Biochemist: The target is a head-tail adaptor protein from Burkholderiales: MRLYGTSKLAKFAEAHPSSRGPLATWQLEVEEATWSGPDAVRARYLTAVVEPIRVVFNIKDLYKIDVTTRFERGVLLVENVWAVTLAPALRRSANSAAMGSRA

The starting design is an 81-residue minibinder: MKLSEENLEEMKELIRDFEKEVKENPESYDESAKKLRKKLGVILGDEEAAEDLVYFLGPALIRSGLDKALDIIEDFYEQNQ

Co-folded model of the target and the binder:
């Protein structure tokens, strides 16, 4: 796949040095991949949120990569990169086993 | 590919012109996108990259605005340094 928006990965890795390896591995895999559609992404990245023209990749439960996809052109655009916050842990603690449907 | 700061400013101006054209006449989108692609292809010396960028620039401009479209081109400039 041809990958665009990669300066966002580089800037994030500068701000988060521990992400440098995992993000570099992800970038290399995407660049080598020949994904023909969303199902190919789902098969490789089981934890990704996959939509027709959008994927949110989950990297080691530590980082998220938001990507616009154009499979018909073999191209992806990195839209955003962020670290997973403590919010899930805080939400679990605050809700005392609130398992999704309660709020 | 290596791009100059002058090339970056040229590409940004093309995106501003594209935004203005599409805002004034949304039905001209396809023709305006073709013009943008050709002009970017000349600046970049790479028609494939120009086509790929316009595929992202058009939707970004319409859905998120000019600043998002300019961010795509700035990111591309930085990616190629």
């Amino acid at each position: 796949m041809r990958l665009y928006g990669t300066s966002k990965l580089a800037k994030f890795a500068e701000a988060h040095p521990s992400s440098r390896g995992p993000l570099a591995t992800w970038q290399l895999e995407v660049e080598e991949a020949t994904w023909s559609g969303p199902d190919a992404v789902r098969a490789r990245y089981l934890t990704a949120v996959v939509e027709p023209i959008r994927v949110v990749f989950n990297i080691k439960d530590l980082y998220k990569i938001d990507v616009t996809t154009r499979f018909e052109r073999g191209v992806l655009l990195v839209e955003n990169v962020w670290a997973v916050t403590l919010a899930p842990a805080l939400r679990r603690s605050a809700n005392s086993a609130a398992m999704g449907s309660r709020a | 590919m290596k791009l100059s700061e002058e090339n970056l400013e040229e590409m940004k101006e093309l995106i501003r012109d594209f935004e203005k054209e599409v805002k004034e006449n949304p039905e001209s989108y396809d023709e305006s996108a073709k013009k943008l692609r050709k002009k970017l292809g000349v600046i970049l010396g790479d028609e494939e990259a120009a086509e790929d960028l316009v595929y992202f620039l058009g939707p970004a401009l319409i859905r998120s605005g000019l600043d998002k479209a300019l961010d795509i081109i700035e990111d591309f400039y930085e990616q190629n340094q």

Where do they meet?

Structural biologist: Binder helices 3 and 4 lie against target strands carrying Y4, T68, V75 and L77. The target's R70 and R73 flank helix 3, while its G5 leads into a helix beginning with T6, S7 and K8, beside binder helix 4. All structures and outcomes here are computed, not measured.

Biochemist: Would the binder swap A49->I improve our hit?

Structural biologist: No, it's predicted to be a lateral change. Alanine and isoleucine both merely graze target Y4 from helix 3. Binder D75 loses its hydrogen bonds to the target backbone, with no evident net cost. The starting design remains the current lead.

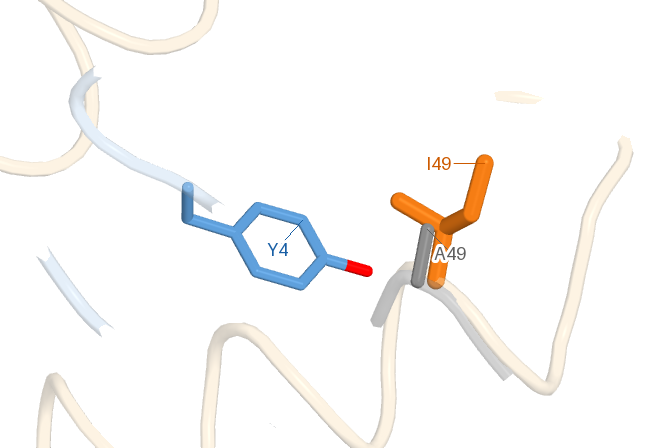
A49->I beside target Y4, with the old side chain gray, the new one orange and target residues blue. These views use one predicted model apiece and draw its polar contacts as dashes; only those that persist from model to model count as bonds in the text.

Biochemist: Would A49->I, Y55->W and F76->G together compromise the predicted hold?

Structural biologist: Yes, probably severely. In the current lead, Y55 rests against target R70 and R73, and binder F76 against target Y4. The variant cannot be placed reliably. Glycine removes a ring and may destabilize helix 4, but no single swap can be blamed.

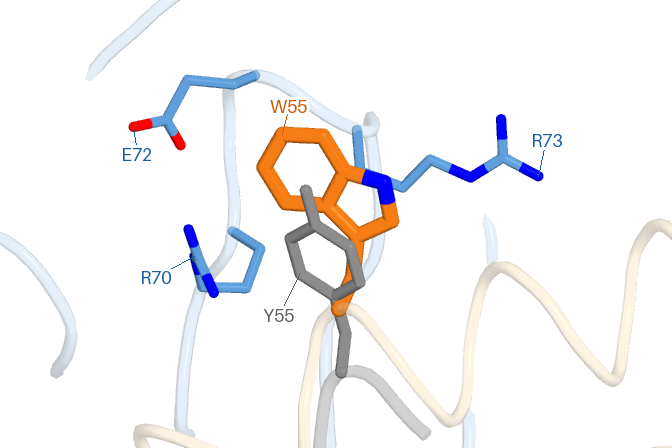
Y55->W with target R70, E72 and R73.

Biochemist: Do Y55->F, P59->V and D71->E tend to improve or spoil modelled binding?

Structural biologist: They improve it greatly in the prediction, and all three enter the current lead. F55 keeps tyrosine's contact with target R70, though not R73. P59 has no steady partner, whereas V59 nestles against target I53 and T68. E71, on helix 4, preserves the salt bridge to target K8. Valine may add nonpolar contact while relieving helix 3 of a proline, but the credit belongs to the set.

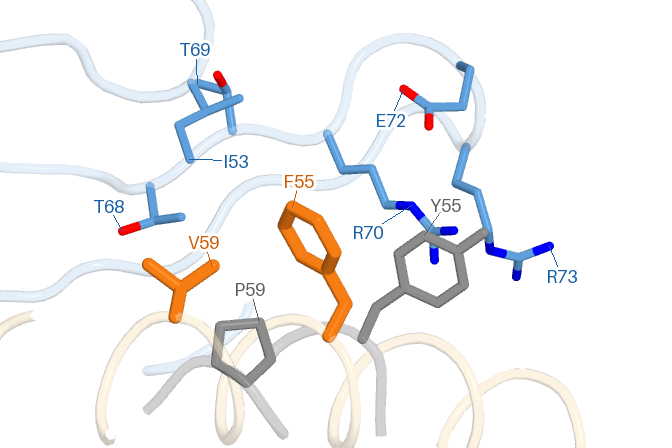
Y55->F and P59->V with target I53, T68, R70 and R73.

Biochemist: Does F55->M leave predicted affinity intact?

Structural biologist: No, computed affinity drops sharply. Methionine touches target R73 as well as R70, but binder V59 loses target I53, and binder E51 shifts its salt bridge from target R70 to R73. A rigid ring may seat helix 3 better than a flexible chain, so F55 stays.

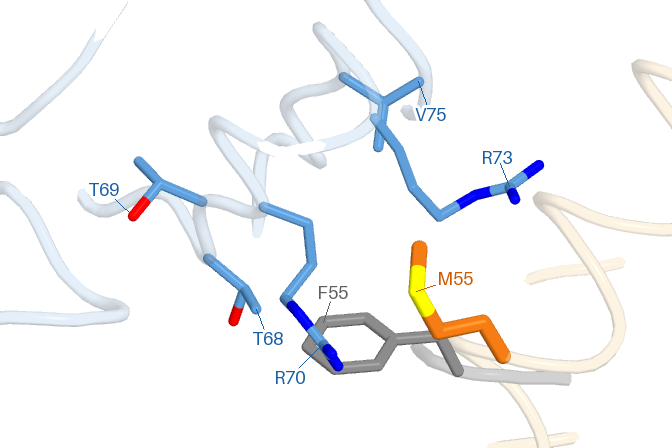
F55->M with target T68, R70, R73 and V75.

Biochemist: Any predicted binding penalty from E51->D, D52->L and D75->N?

Structural biologist: Yes, a heavy one is expected. The original acids form salt bridges with target R70, R73 and K8, respectively, and binder D52 also hydrogen-bonds to target Y4. The variant has no dependable placement. Shortening one acid and neutralizing two plausibly suits this basic surface poorly.

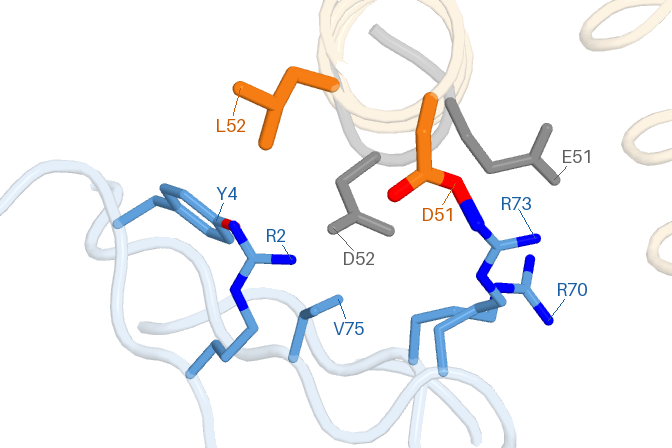
D52->L and E51->D with target Y4, R70, R73 and V75.

Biochemist: Do E48->H, D52->Y and Q79->S strengthen or weaken the modelled complex?

Structural biologist: They weaken it greatly in the model. Beforehand, binder E48 only skims the target, D52 engages target Y4, V75 and R73, and binder Q79 hydrogen-bonds to target T6. Afterwards, no trustworthy arrangement emerges. Losing D52 is common to this round and the previous one, which is suggestive but doesn't isolate it.

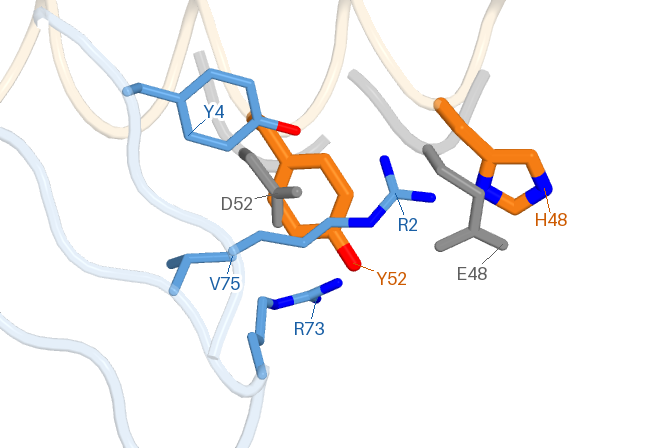
D52->Y and E48->H with target R2, Y4, R73 and V75.

Biochemist: Would trading the current lead for the D75->S variant improve our hit?

Structural biologist: No, it's a predicted setback. On helix 4, serine keeps aspartate's hydrogen bond to target S7 but gives up the contact and salt bridge with target K8. Binder Q79 also loses its bond to target T6. Serine may be too small to support this edge of the interface.

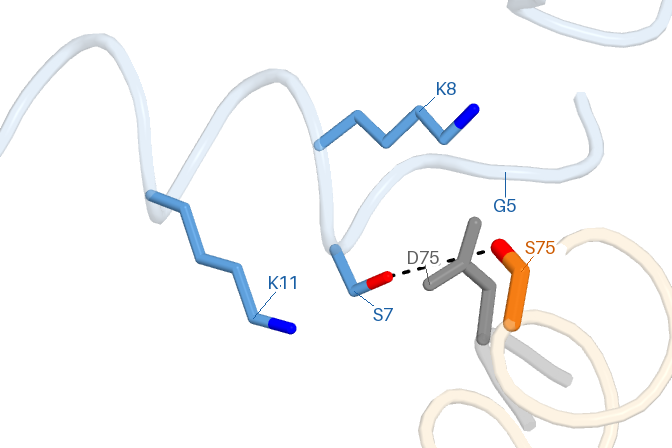
D75->S with target G5, S7, K8 and K11.

Biochemist: Is F76->W expected to compromise the binder's hold?

Structural biologist: Yes, the predicted hold loosens. Either ring reaches from helix 4 to target Y4, so the contacts don't explain the loss. The larger indole may simply fit less comfortably.

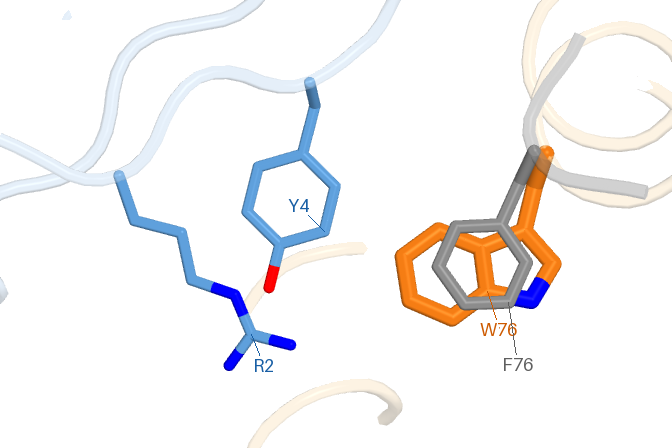
F76->W with target R2 and Y4.

Biochemist: Does K68->R tend to improve or spoil predicted binding?

Structural biologist: It tends to improve it in the model, and R68 joins the current lead. Both side chains reach from helix 4 to form a salt bridge with target E79, despite the like charge of target K8 nearby. The backbone hydrogen bond moves from target E79 to V78, perhaps suiting arginine's broad guanidinium group. Meanwhile, binder D75 loses its salt bridge to target K8 and settles against target G5 and S7.

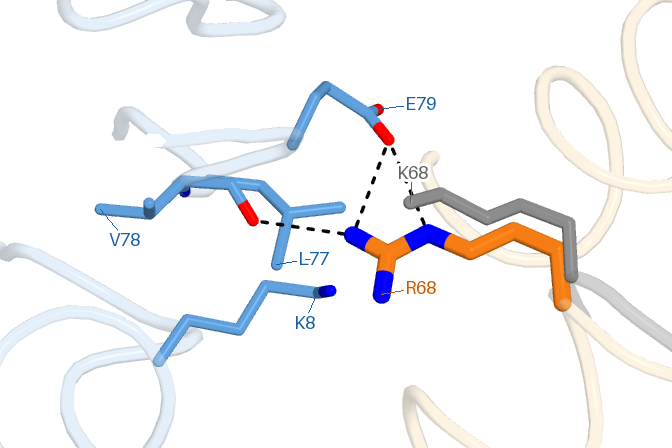
K68->R with target K8, L77, V78 and E79.

Biochemist: Does computed affinity stay intact with F56->A?

Structural biologist: No, it's predicted to fall steeply. From helix 3, phenylalanine spans target Y4, T68, V75, L76 and L77, while alanine reaches only Y4. Binder F55 and V59 pick up target V75 and L77, respectively, but apparently cannot replace a ring covering this largely nonpolar patch.

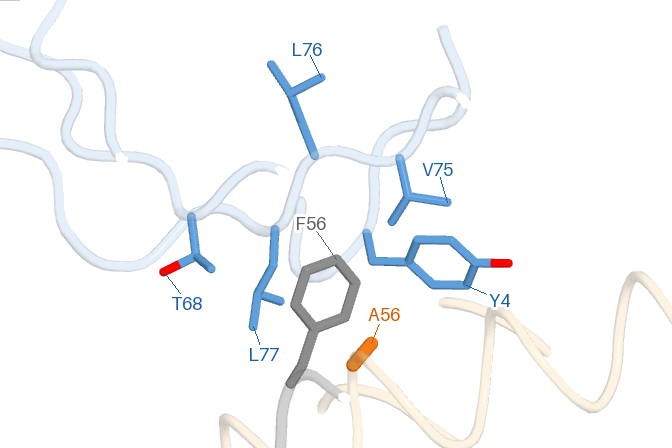
F56->A with target Y4, T68, V75, L76 and L77.

Biochemist: Any modelled binding penalty from E48->I, F56->L and D75->N?

Structural biologist: Yes, a large predicted penalty. I48 exchanges a salt bridge with target R73 for contact with target R2. L56 retains target Y4, V75 and L77 but misses T68 and L76. Binder N75 loses aspartate's bonds to the target backbone. Incomplete coverage by leucine is a plausible cause, though this round cannot separate the three.

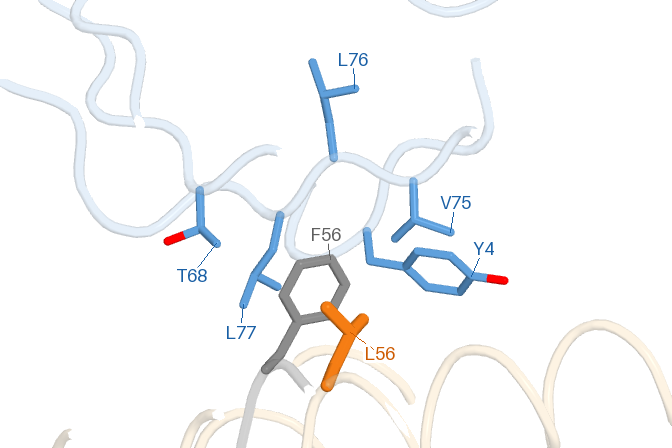
F56->L with target Y4, T68, V75, L76 and L77.

Biochemist: Does K34->E strengthen or weaken the predicted complex?

Structural biologist: Neither, by the computation. Position 34 is on helix 2, where neither residue makes steady contact with the target, which probably explains why reversing the charge matters so little. The current lead keeps lysine.

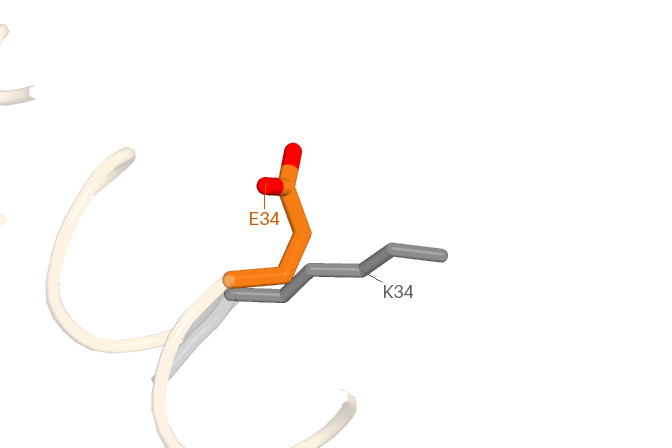
K34->E, with no target residue close enough to be drawn.

Biochemist: Would D75->N alone improve our hit?

Structural biologist: No, the prediction is a sideways move, so D75 stays. Aspartate hydrogen-bonds to the backbone of target T6, S7 and K8, whereas asparagine bonds to S7. Charge here seems dispensable in the current lead, and this swap alone probably doesn't explain the loss seen with E48->I and F56->L.

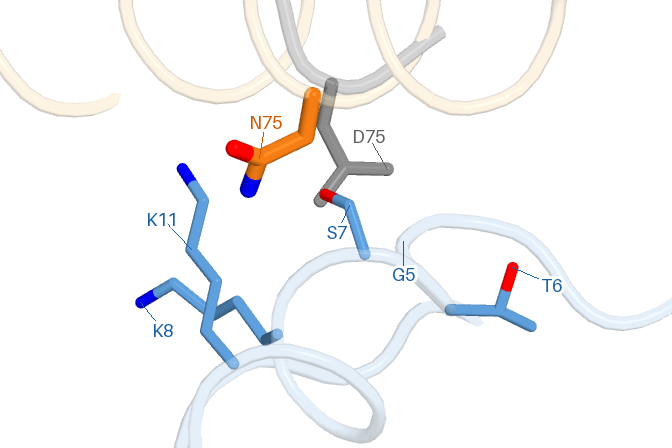
D75->N with target G5, T6, S7, K8 and K11.

Biochemist: Would D75->P compromise the modelled hold?

Structural biologist: Yes, it's expected to loosen drastically. Proline still touches target G5 but loses the backbone hydrogen bonds, and binder D52 and F56 both lose target Y4. Lacking an amide hydrogen, proline may distort helix 4 and disturb the wider interface.

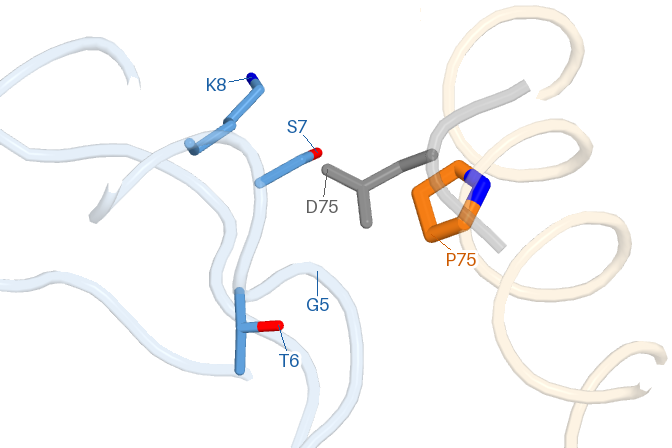
D75->P with target G5, T6, S7 and K8.

Biochemist: Does E51->D by itself tend to improve or spoil computed binding?

Structural biologist: It tends to spoil it in the prediction. The shorter acid on helix 3 keeps the salt bridge to target R70 but no longer lies against target R73. Binder D52 also leaves target Y4 and engages the arginines more. Reach appears to matter even when charge is preserved.

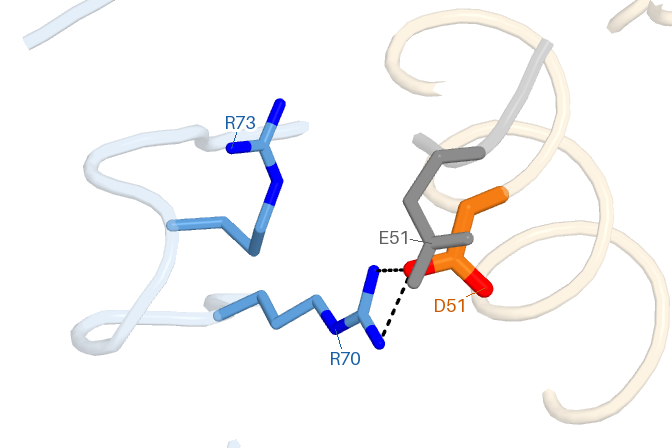
E51->D with target R70 and R73.

Biochemist: Do E51->A, R68->A and D75->N leave predicted affinity intact?

Structural biologist: No, modelled affinity drops a long way. A51 loses the salt bridge to target R70, A68 loses target V78 and E79, and binder N75 leans on target K8 without aspartate's backbone bonds. Since D75->N alone is about neutral, the alanines are the likelier cause, each removing a charge pair.

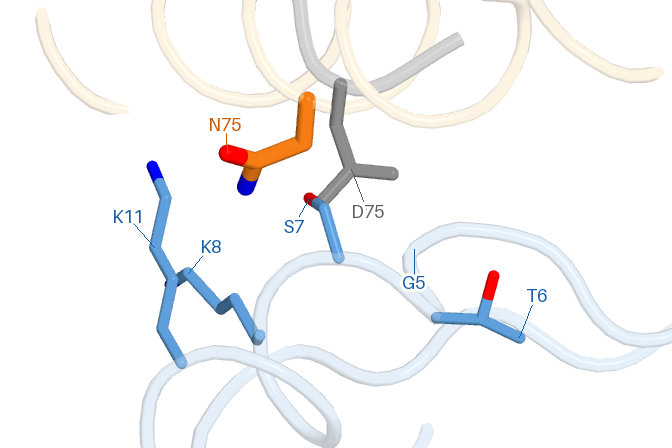
D75->N with target G5, T6, S7, K8 and K11.

Biochemist: Any predicted binding penalty from the binder's Q79->E?

Structural biologist: None; it's a predicted bonus, and the current lead takes it. Near the end of helix 4, glutamine hydrogen-bonds to target T6 and the backbone of target L3 and G5. Glutamate bonds to the backbone of target G5, T6 and S7, and to the S7 side chain, while binder D75 eases away from G5 and S7. A helix's first turn exposes backbone NH groups and a partial positive charge, which probably suits the carboxylate.

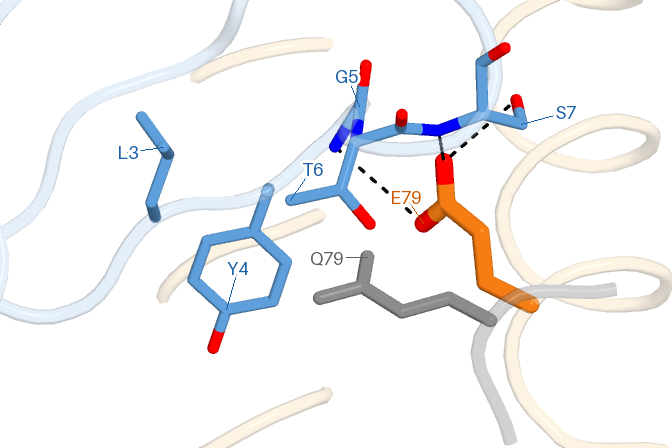
Q79->E with target L3, Y4, G5, T6 and S7.

Biochemist: Does E48->K strengthen or weaken the computed complex?

Structural biologist: It's predicted to do neither, so E48 stays. Glutamate on helix 3 pairs with target R73, whereas lysine only brushes target Y4 and R73. That salt bridge seems expendable, perhaps because binder D52 also pairs with the same arginine.

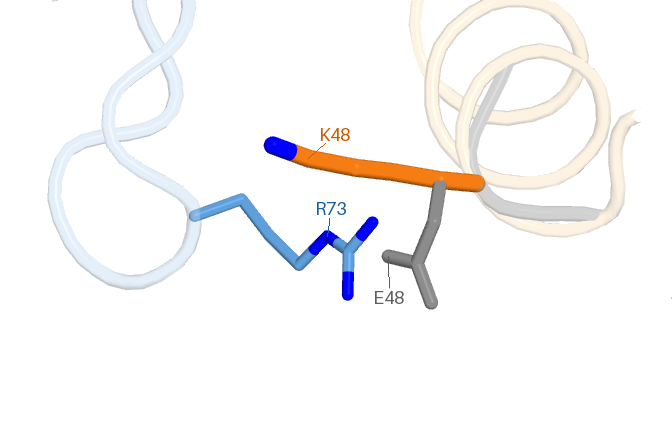
E48->K with target R73.

Biochemist: Would replacing the current lead with the F56->Q variant improve our hit?

Structural biologist: No, it's a major predicted setback. Phenylalanine covers the patch around target V75 and L77, while the glutamine variant cannot be positioned with confidence. As with alanine, the likely problem is lost nonpolar coverage, which a polar amide would supply poorly.

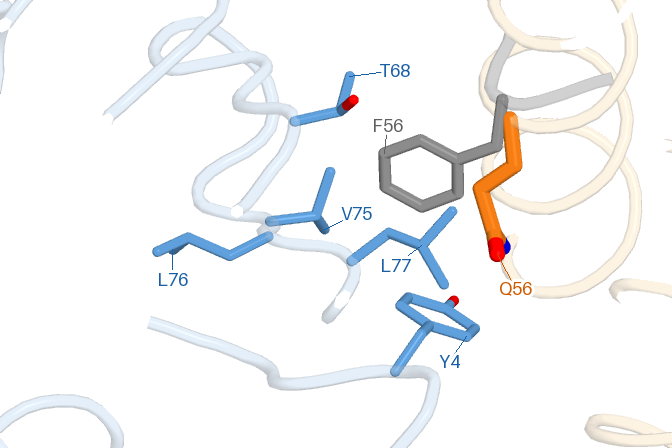
F56->Q laid onto the earlier design's pose, with target Y4, T68, V75, L76 and L77.

Biochemist: Which design comes out best overall?

Structural biologist: The one carrying Y55->F, P59->V, K68->R, D71->E and Q79->E. It's predicted to be far better than the start, with a confidently modelled interface. Its sequence is: MKLSEENLEEMKELIRDFEKEVKENPESYDESAKKLRKKLGVILGDEEAAEDLVFFLGVALIRSGLDRALEIIEDFYEENQ

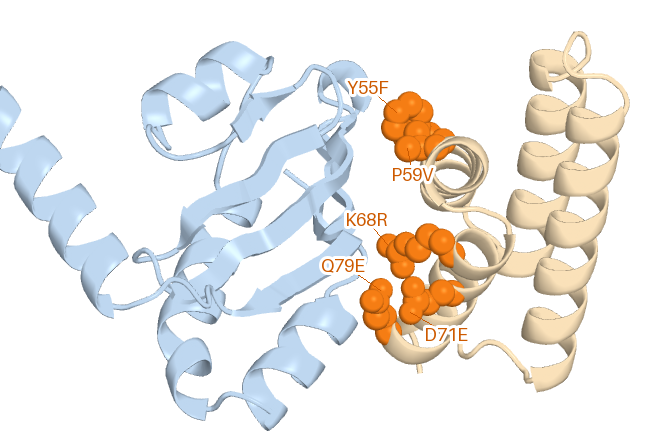
The final complex, with the target pale blue, the binder pale orange and side chains that differ from the start as orange spheres.

Biochemist: What does this target want from a binder?

Structural biologist: The predictions favor a nonpolar center: binder F56 over the target's strands, F55 against target R70, and binder F76 against target Y4. Binder V59 extends that surface, though its benefit is only seen in combination.

Around the center, they favor complementary charges with enough reach. Binder E51 and probably D52 serve the target's arginines, binder R68 meets target E79, and the binder's own E79 caps the start of the target helix. Binder E71 pairs with target K8, but its separate value is untested. Binder positions 34, 48 and 49 tolerate the single swaps tried, and 75 accepts asparagine.

The predictions argue against a small or polar residue at binder position 56, methionine at 55, tryptophan at 76, a shorter acid at 51, and serine or proline at 75. Replacing binder D52 also looks risky, though that evidence comes only from combined swaps.